The target was a DUF1993 domain-containing protein from Chitinibacteraceae.

Target sequence: MFDYYQLTVPVYNRALNQLAHLLDKAAEFAAHKKISDETMLGLRLAPDMFNLTKQVQIVCDNAKYCVARLSGVTAPVHEDDEKTFADLQRRIVATQEFIESLSEHDFKDAAGKTITLSFLPDHPMSADFYLLSFVQPNFYFHLTTAYAILRSNGVDIGKQDYMGQV

Starting minibinder sequence: SEAARERFEELQQEASRLLLQIIKNRGKDPELLAELKESLRRVMEQIEDLADSGGDEEDYSEFLSFYQQMKSFASIFLDN

The two are predicted to dock like this:
């Protein structure tokens, strides 16, 4: 039996701390190089991939809606209006505040849930498939892509900045 | 407003339809798949624009919540 609280809340919170750290390094790099926040936030790994802003928004939203769906707690709505690194940091903090408001008790019924996305009503997912095969792989893809955008543009980060202290 | 809600519902239905077509056509006609993905991107931009227009707070919050959940899922097909 999976511990849906332990697999989500502390895991996402730790990963979001590292995202915040990566963005701090990016802001430092941008200030040193006299690159605007707008330019940095608009960077993308390839022309057909989402920019840094969208990568961060999706990381936060994946964590937020994952815990909301597994717990049944209603998630707050966060505005998609970031224009600066400080704005992105505020989204991370707001996401962490919501996630940290949940307790183990809020996940007591998670294992029995069927997750159905409103825009795909004919595609139900079991809680374990949703968590392990859908939302968490998606979360880490976007987190890694945010890392890769920054690293490929010369921000002084490495895998330890992504992983944190192990 | 009523007009904004009607437009949102149209866009919501179209996004759902496009997502289903993309899922059904994966690994098939790549030109059709590319066209479906571009159509989905355009619909999502329109939903985003509607959510940013700032109607009454209830409509705005609902549109934004749907957009964000859709964006998270649709990224599987649109963020290559």
């Amino acid at each position: 039996m999976f511990d849906y609280y332990q697999l989500t809340v502390p895991v996402y919170n730790r990963a979001l701390n590292q995202l915040a750290h990566l963005l701090d390094k990016a802001a430092e790099f941008a200030a040193h190089k006299k690159i605007s926040d707008e330019t940095m936030l608009g960077l993308r790994l390839a022309p057909d991939m989402f920019n840094l802003t969208k990568q961060v928004q999706i990381v936060c939203d994946n964590a937020k809606y994952c815990v909301a769906r597994l717990s049944g707690v209603t998630a707050p709505v966060h505005e998609d209006d970031e224009k600066t690194f400080a704005d992105l940091q505020r989204r991370i903090v707001a996401t962490q505040e919501f996630i940290e408001s949940l307790s183990e008790h809020d996940f007591k019924d998670a294992a029995g849930k069927t997750i159905t996305l409103s825009f795909l009503p004919d595609h139900p997912m079991s809680a374990d498939f949703y968590l392990l095969s859908f939302v968490q792989p998606n979360f880490y893809f976007h987190l890694t892509t945010a890392y890769a955008i920054l690293r490929s543009n010369g921000v002084d980060i490495g895998k330890q900045d992504y992983m944190g202290q192990v | 407003s009523e007009a904004a809600r009607e437009r949102f519902e149209e866009l919501q239905q179209e996004a759902s339809r496009l997502l289903l077509q993309i899922i059904k056509n994966r690994g098939k006609d790549p030109e059709l798949l590319a066209e479906l993905k571009e159509s989905l991107r355009r619909v999502m931009e329109q939903i985003e624009d509607l959510a940013d227009s700032g109607g009454d707070e209830e409509d705005y919050s609902e549109f934004l919540s749907f957009y964000q959940q859709m964006k998270s899922f649709a990224s599987i097909f649109l963020d290559n």

All the structures and effects I will describe were computed, and none came from an experiment.

Let's begin with N to D at position 80, the binder's last residue: predicted binding went down. N80 had made a backbone-to-backbone hydrogen bond with the target's D48. The aspartate lost it and only grazed the target's M49, F50, F141 and H142. Nearby, the binder's L78 left target F50, and its D79 lost a hydrogen bond to target H142. Extra negative charge so close to D48 may have unsettled the tail.

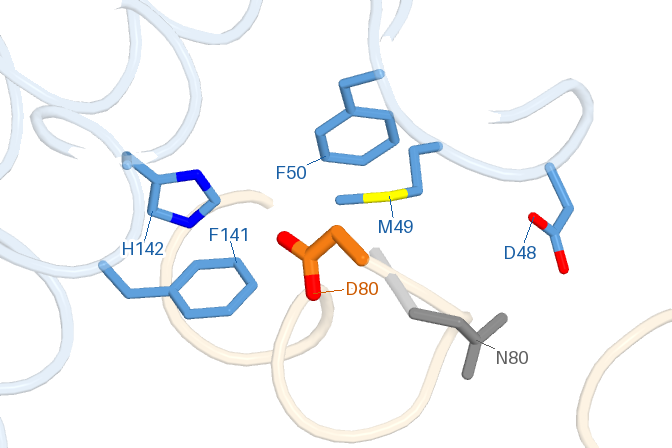
N to D at binder position 80, near target D48, M49, F50, F141 and H142, with the old side chain gray, the new one orange and target residues blue. Only one of the repeated predictions is pictured each time, with dashes for its possible hydrogen bonds; the discussion ignores those that don't recur across predictions.

N to F at the same position likely disfavored complex formation in the model. The phenylalanine rested against target F50 and made a backbone hydrogen bond to Q55, giving up the bond to D48. The binder's K71 also reached F50, but its S75 and L78 came away, and its D79 left target M49. The ring seems to have gained its place at its neighbors' expense.

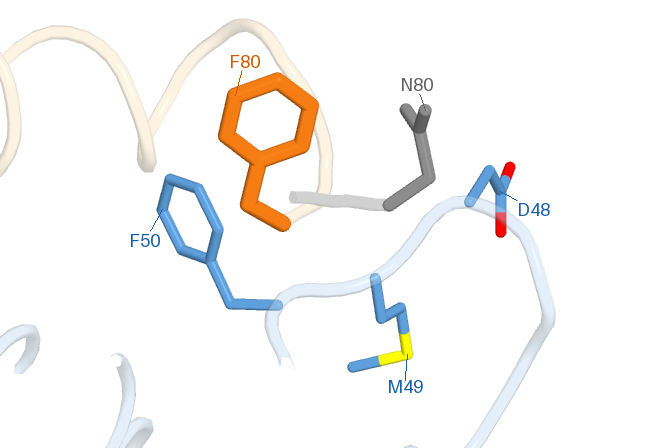
N to F at position 80, with the old binder overlaid on the new pose, near target D48, M49 and F50.

The predicted affinity of the mutant with S to D at position 75, in the third helix, came out behind that of the parent sequence, our best design so far. Like serine, aspartate touched target F50 and hydrogen-bonded to H142. But the binder's L78 lost F50 as K71 and N80 moved onto it, K71 lost its bond to target Q57, and I23 left target L120. Perhaps a larger, charged group fitted poorly beside the aromatic ring.

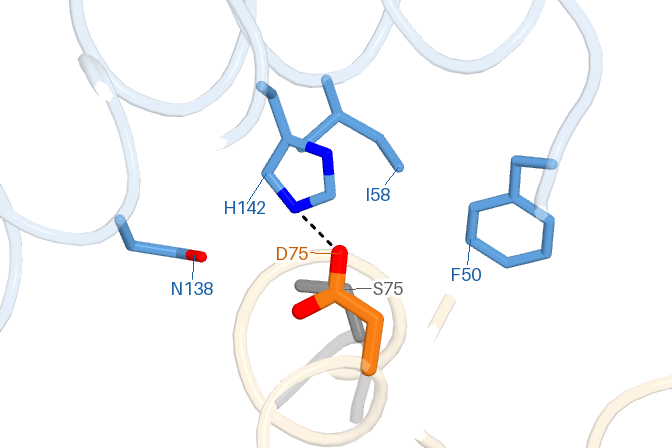
S to D at position 75, with target F50, I58, N138 and H142.

Next came Q to Y at position 68, on the same helix, and predicted binding fell sharply. Q68 had lain against the target's D80, hydrogen-bonding to it and to the backbone of H78. With tyrosine, the binder could not be placed reliably, so I have no new contacts to describe. A rigid ring probably could not reproduce the bonds of the slender amide.

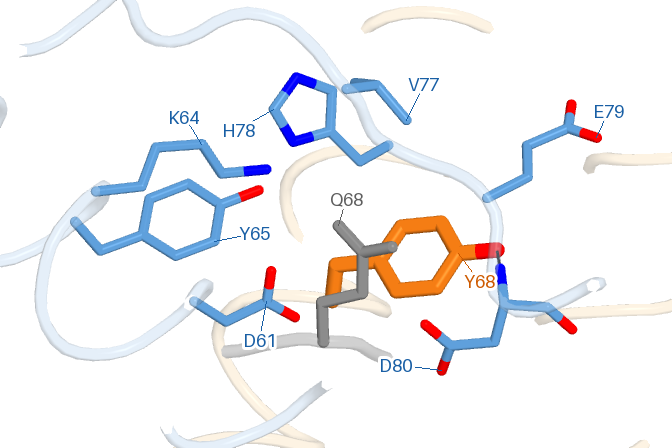
Q to Y at position 68, with target D61, K64, Y65, V77, H78, E79 and D80.

R to E at position 41, together with Q to R at position 68, was predicted to strongly disfavor complex formation. R41, in the second helix, had made no consistent contact with the target, and again no trustworthy binding arrangement emerged. We cannot separate these substitutions, but both mutants lacking Q68 fared badly. That suggests its particular shape and hydrogen bonds mattered, even where an arginine might seem to suit the acidic surroundings.

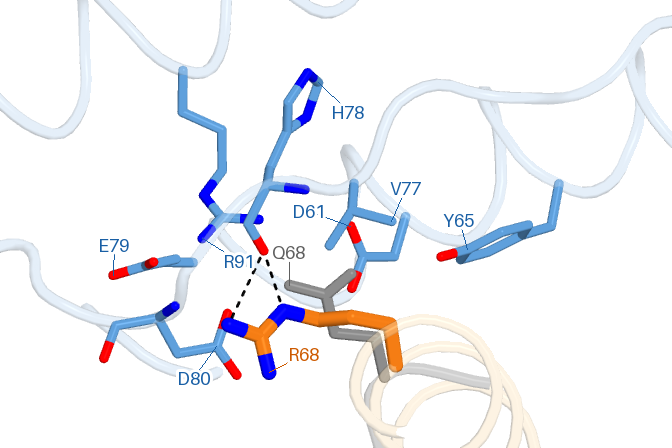
Q to R at position 68, with target D61, Y65, V77, H78, E79, D80 and R91.

With L to I at position 20, in the first helix, computed affinity came out about even with the parent sequence. Leucine had packed against the target's L120, whereas isoleucine, which branches closer to the backbone, only brushed it. This hydrophobic contact apparently contributed little.

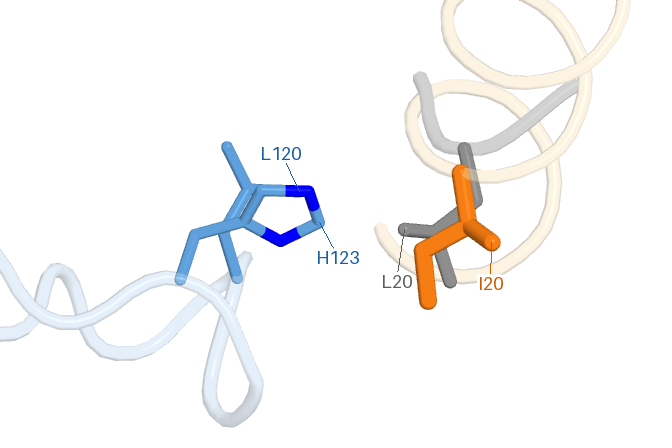
L to I at position 20, with target L120 and H123.

Now take L to Q at position 20 with M to L at position 70: predicted binding went up. Q20 lightly touched the target's L120, P121 and D122, while L70, on the third helix, packed against F119 as methionine had. Glutamine may suit the partly polar edge of that loop, and the less flexible leucine may pay less to settle against a ring. Neither was tested alone, so the credit belongs to the pair. Both were carried into the new parent sequence.

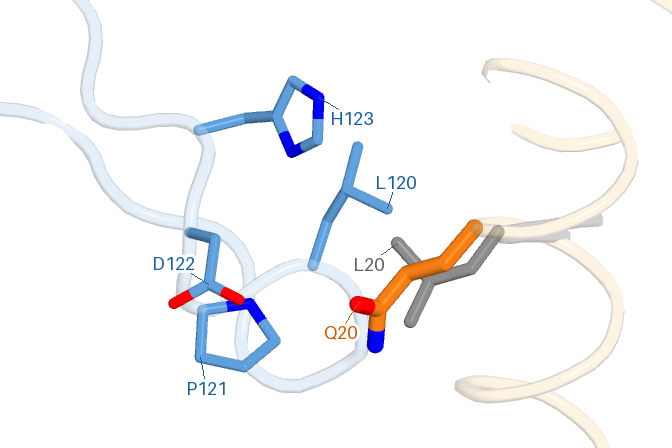
L to Q at position 20, with target L120, P121, D122 and H123.

L to Y at position 70 likely disfavored complex formation, by a wide margin in the model. Tyrosine still met target F119, but contacts shifted farther along the binder. Q68 gained target D61, and K71 and N80 gained F50, while L78 lost F50 and D79 lost both M49 and its bond to the F50 backbone. I would infer that the ring was too bulky and changed how the helix sat.

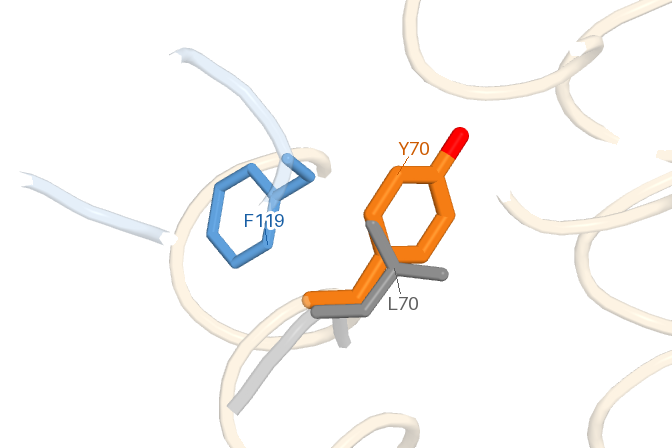
L to Y at position 70, with target F119.

For S to M at position 72, also in the third helix, predicted affinity came out level with the parent sequence. Serine's hydrogen bond to target N62 gave way to packing against D61, N62 and Y65, and the binder's Q68 picked up D61 too. The backbone bond to target N138 survived. The added packing may simply have offset the lost polar bond, and the serine was retained.

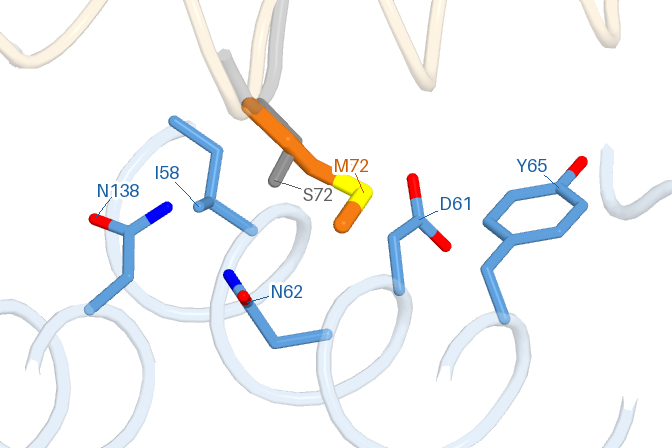
S to M at position 72, with target I58, D61, N62, Y65 and N138.

When F to L at position 73 was combined with N to H at position 80, predicted binding dropped. F73, on the third helix, had spanned the target's hydrophobic L117, F119, L120 and F134, and the smaller leucine no longer reached L120. H80 still hydrogen-bonded to the backbone of target D48, but the binder's L78 and D79 lost F50. New contacts from the binder's I23, K71 and I76 evidently did not compensate. Either an underfilled patch or a disturbed tail could have been responsible.

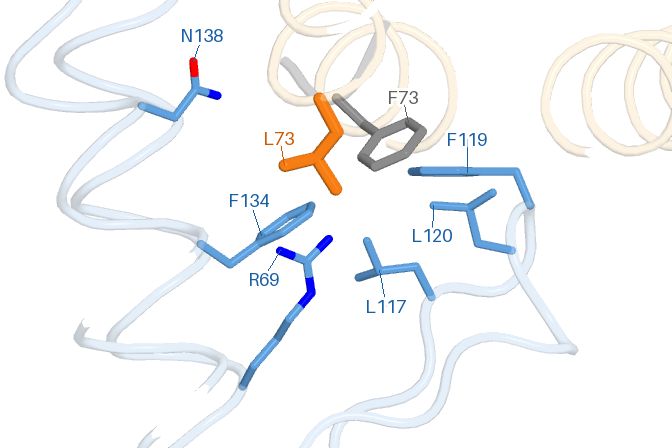
F to L at position 73, with target R69, L117, F119, L120, F134 and N138.

L to M at position 19, in the first helix, was expected to disfavor complex formation. Both side chains packed against target F119, so the contacts do not explain the loss. Leucine's branched shape may just have fitted better.

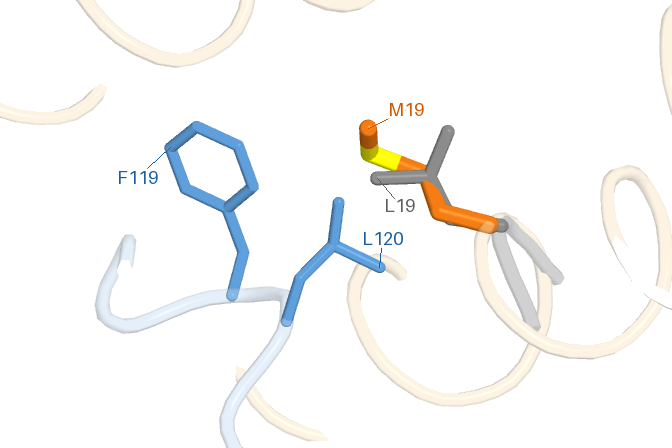
L to M at position 19, with target F119 and L120.

The computed affinity of the mutant with Y to H at position 60, early in the third helix, came out ahead of the parent sequence. Tyrosine had hydrogen-bonded to target E79 in the starting design, but in this parent it only packed there. Histidine did both. Its shorter ring plausibly put a donor at a better distance from the carboxylate, and H60 joined the parent sequence.

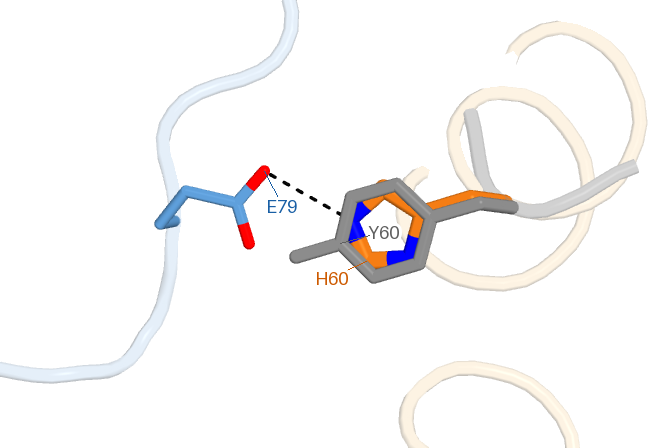
Y to H at position 60, with target E79.

Back in the tail, with D to Y at position 79, predicted binding weakened. The aspartate had nestled against target M49, F50 and H142, hydrogen-bonding to Q55 and the F50 backbone. Tyrosine merely packed against D48 and F50. The binder's N80 lost its backbone bond to D48, L78 left F50, and K71 traded its Q57 bond for contact with F50. A compact polar residue seems to have been holding this end in place.

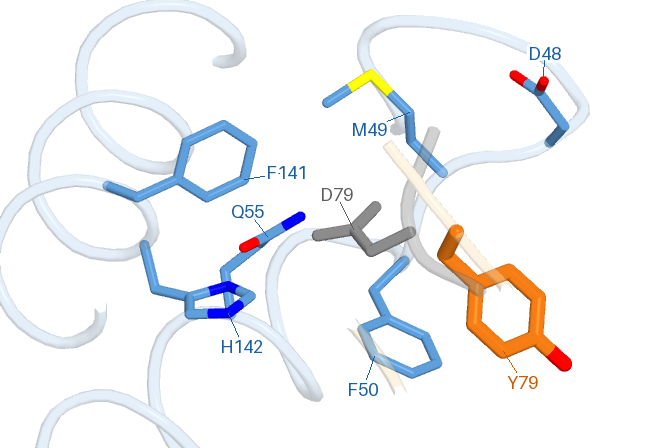
D to Y at position 79, with target D48, M49, F50, Q55, F141 and H142.

K to R at position 71, in the third helix, likely favored complex formation in the model. Lysine had hydrogen-bonded to target Q57, packed against I58 and formed a salt bridge with the target's D80. Arginine preserved all of that and added a salt bridge to D61, presumably because its broad guanidinium group could engage both carboxylates at once. R71 was carried forward.

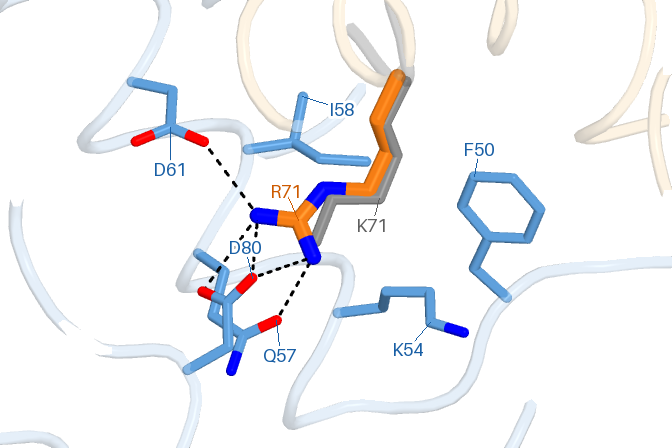
K to R at position 71, with target F50, K54, Q57, I58, D61 and D80.

With L to K at position 64 and L to V at position 70, both in the third helix, predicted affinity fell behind the parent sequence. L64 had packed against target V77 and E79. Lysine kept V77 and exchanged E79 for a salt bridge to the target's D80, while V70 still touched F119. The binder's I23 gained target H123, but Q68, S75 and N80 lost packing against target D80, F50 and D48, respectively. Lysine may have crowded Q68, or valine may have suited the helix poorly. Either way, a new salt bridge did not guarantee a gain.

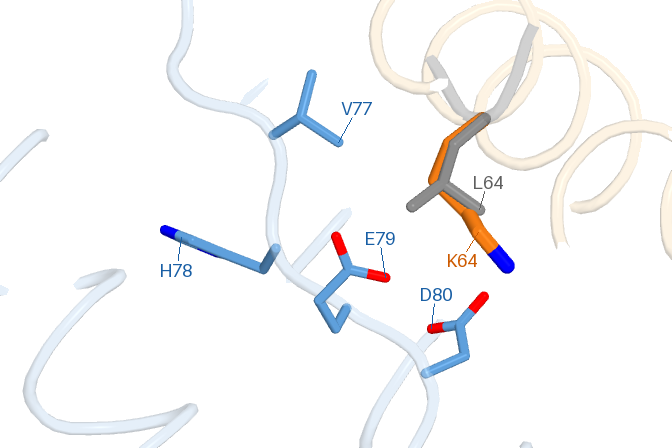
L to K at position 64, with target V77, H78, E79 and D80.

As for L to F at position 78, at the end of the third helix, predicted binding stayed about where it was. Both residues packed against target F50. An aromatic partner apparently offered no advantage over an aliphatic one, and the leucine stayed.

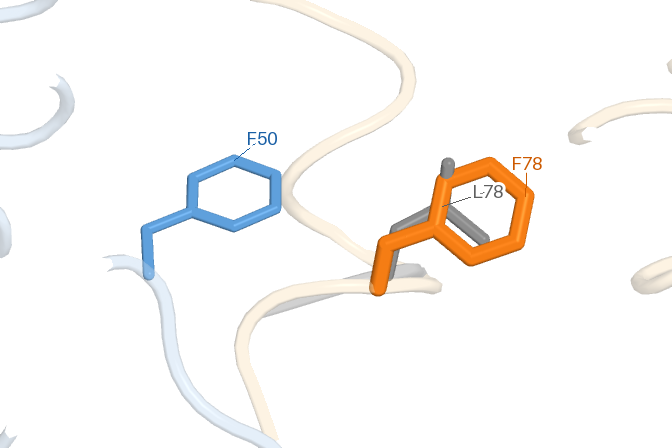
L to F at position 78, with target F50.

Y to F at position 67 with S to N at position 72, both in the third helix, left complex formation essentially unaffected in the prediction. Either ring at 67 only skimmed the target's D80. N72 lost the hydrogen bond to target N62 but kept the backbone bond to N138, as methionine had, which suggests that the N62 bond was dispensable. Neither substitution was kept.

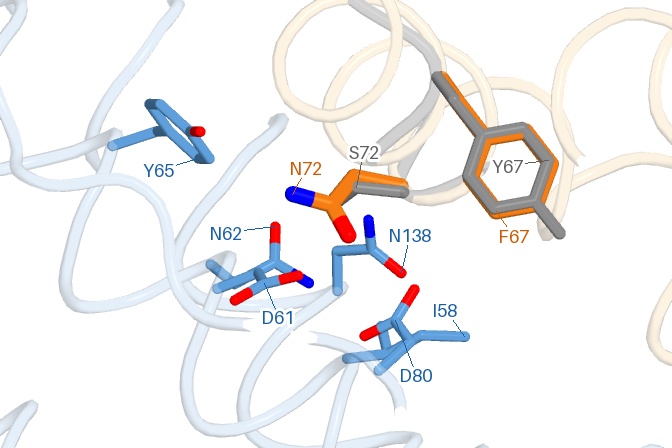
S to N at position 72 and Y to F at position 67, with target I58, D61, N62, Y65, D80 and N138.

The best design overall therefore carried L to Q at position 20, Y to H at 60, M to L at 70 and K to R at 71. It had a confidently modelled interface and was predicted to bind far better than the starting design.

Final sequence: SEAARERFEELQQEASRLLQQIIKNRGKDPELLAELKESLRRVMEQIEDLADSGGDEEDHSEFLSFYQQLRSFASIFLDN

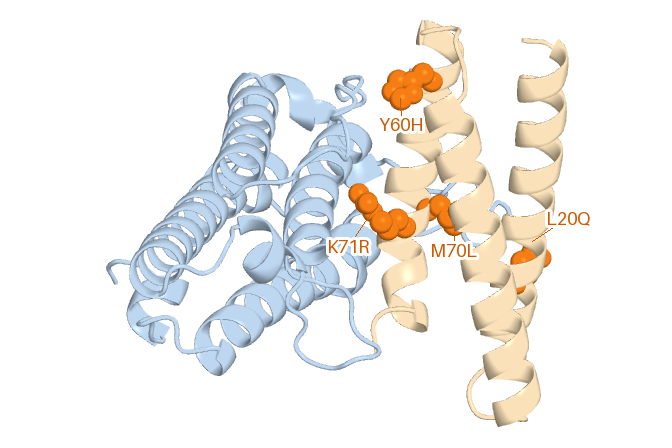
The whole final complex, with the target pale blue, the binder pale orange and side chains that differ from the start shown as orange spheres.

So what does this target want from a binder? The predictions favored a third helix that carried most of the interface, with polar side chains matched to the target's acidic residues. That meant histidine at 60 for E79, glutamine at 68 for D80 and the H78 backbone, and arginine at 71 for both D61 and D80. Replacing Q68 was best avoided.

Around the target's F119 and L120, the predictions favored well-fitted hydrophobic residues: leucine at 19 and 70, alongside F66 and F73. The evidence for F73, as for L64 against target V77, came only from a paired substitution. Tyrosine at 70 and methionine at 19 were disfavored, whereas positions 20, 67 and 72 tolerated change.

Finally, around the target's F50, the predictions favored serine at 75, leucine or phenylalanine at 78, and the small polar D79 and N80. They argued against added negative charge at 75 or 80 and aromatic rings at 79 or 80. Every mutant that pulled L78 away from F50 was predicted to bind less well, so a new contact had to be weighed against what its neighbors gave up.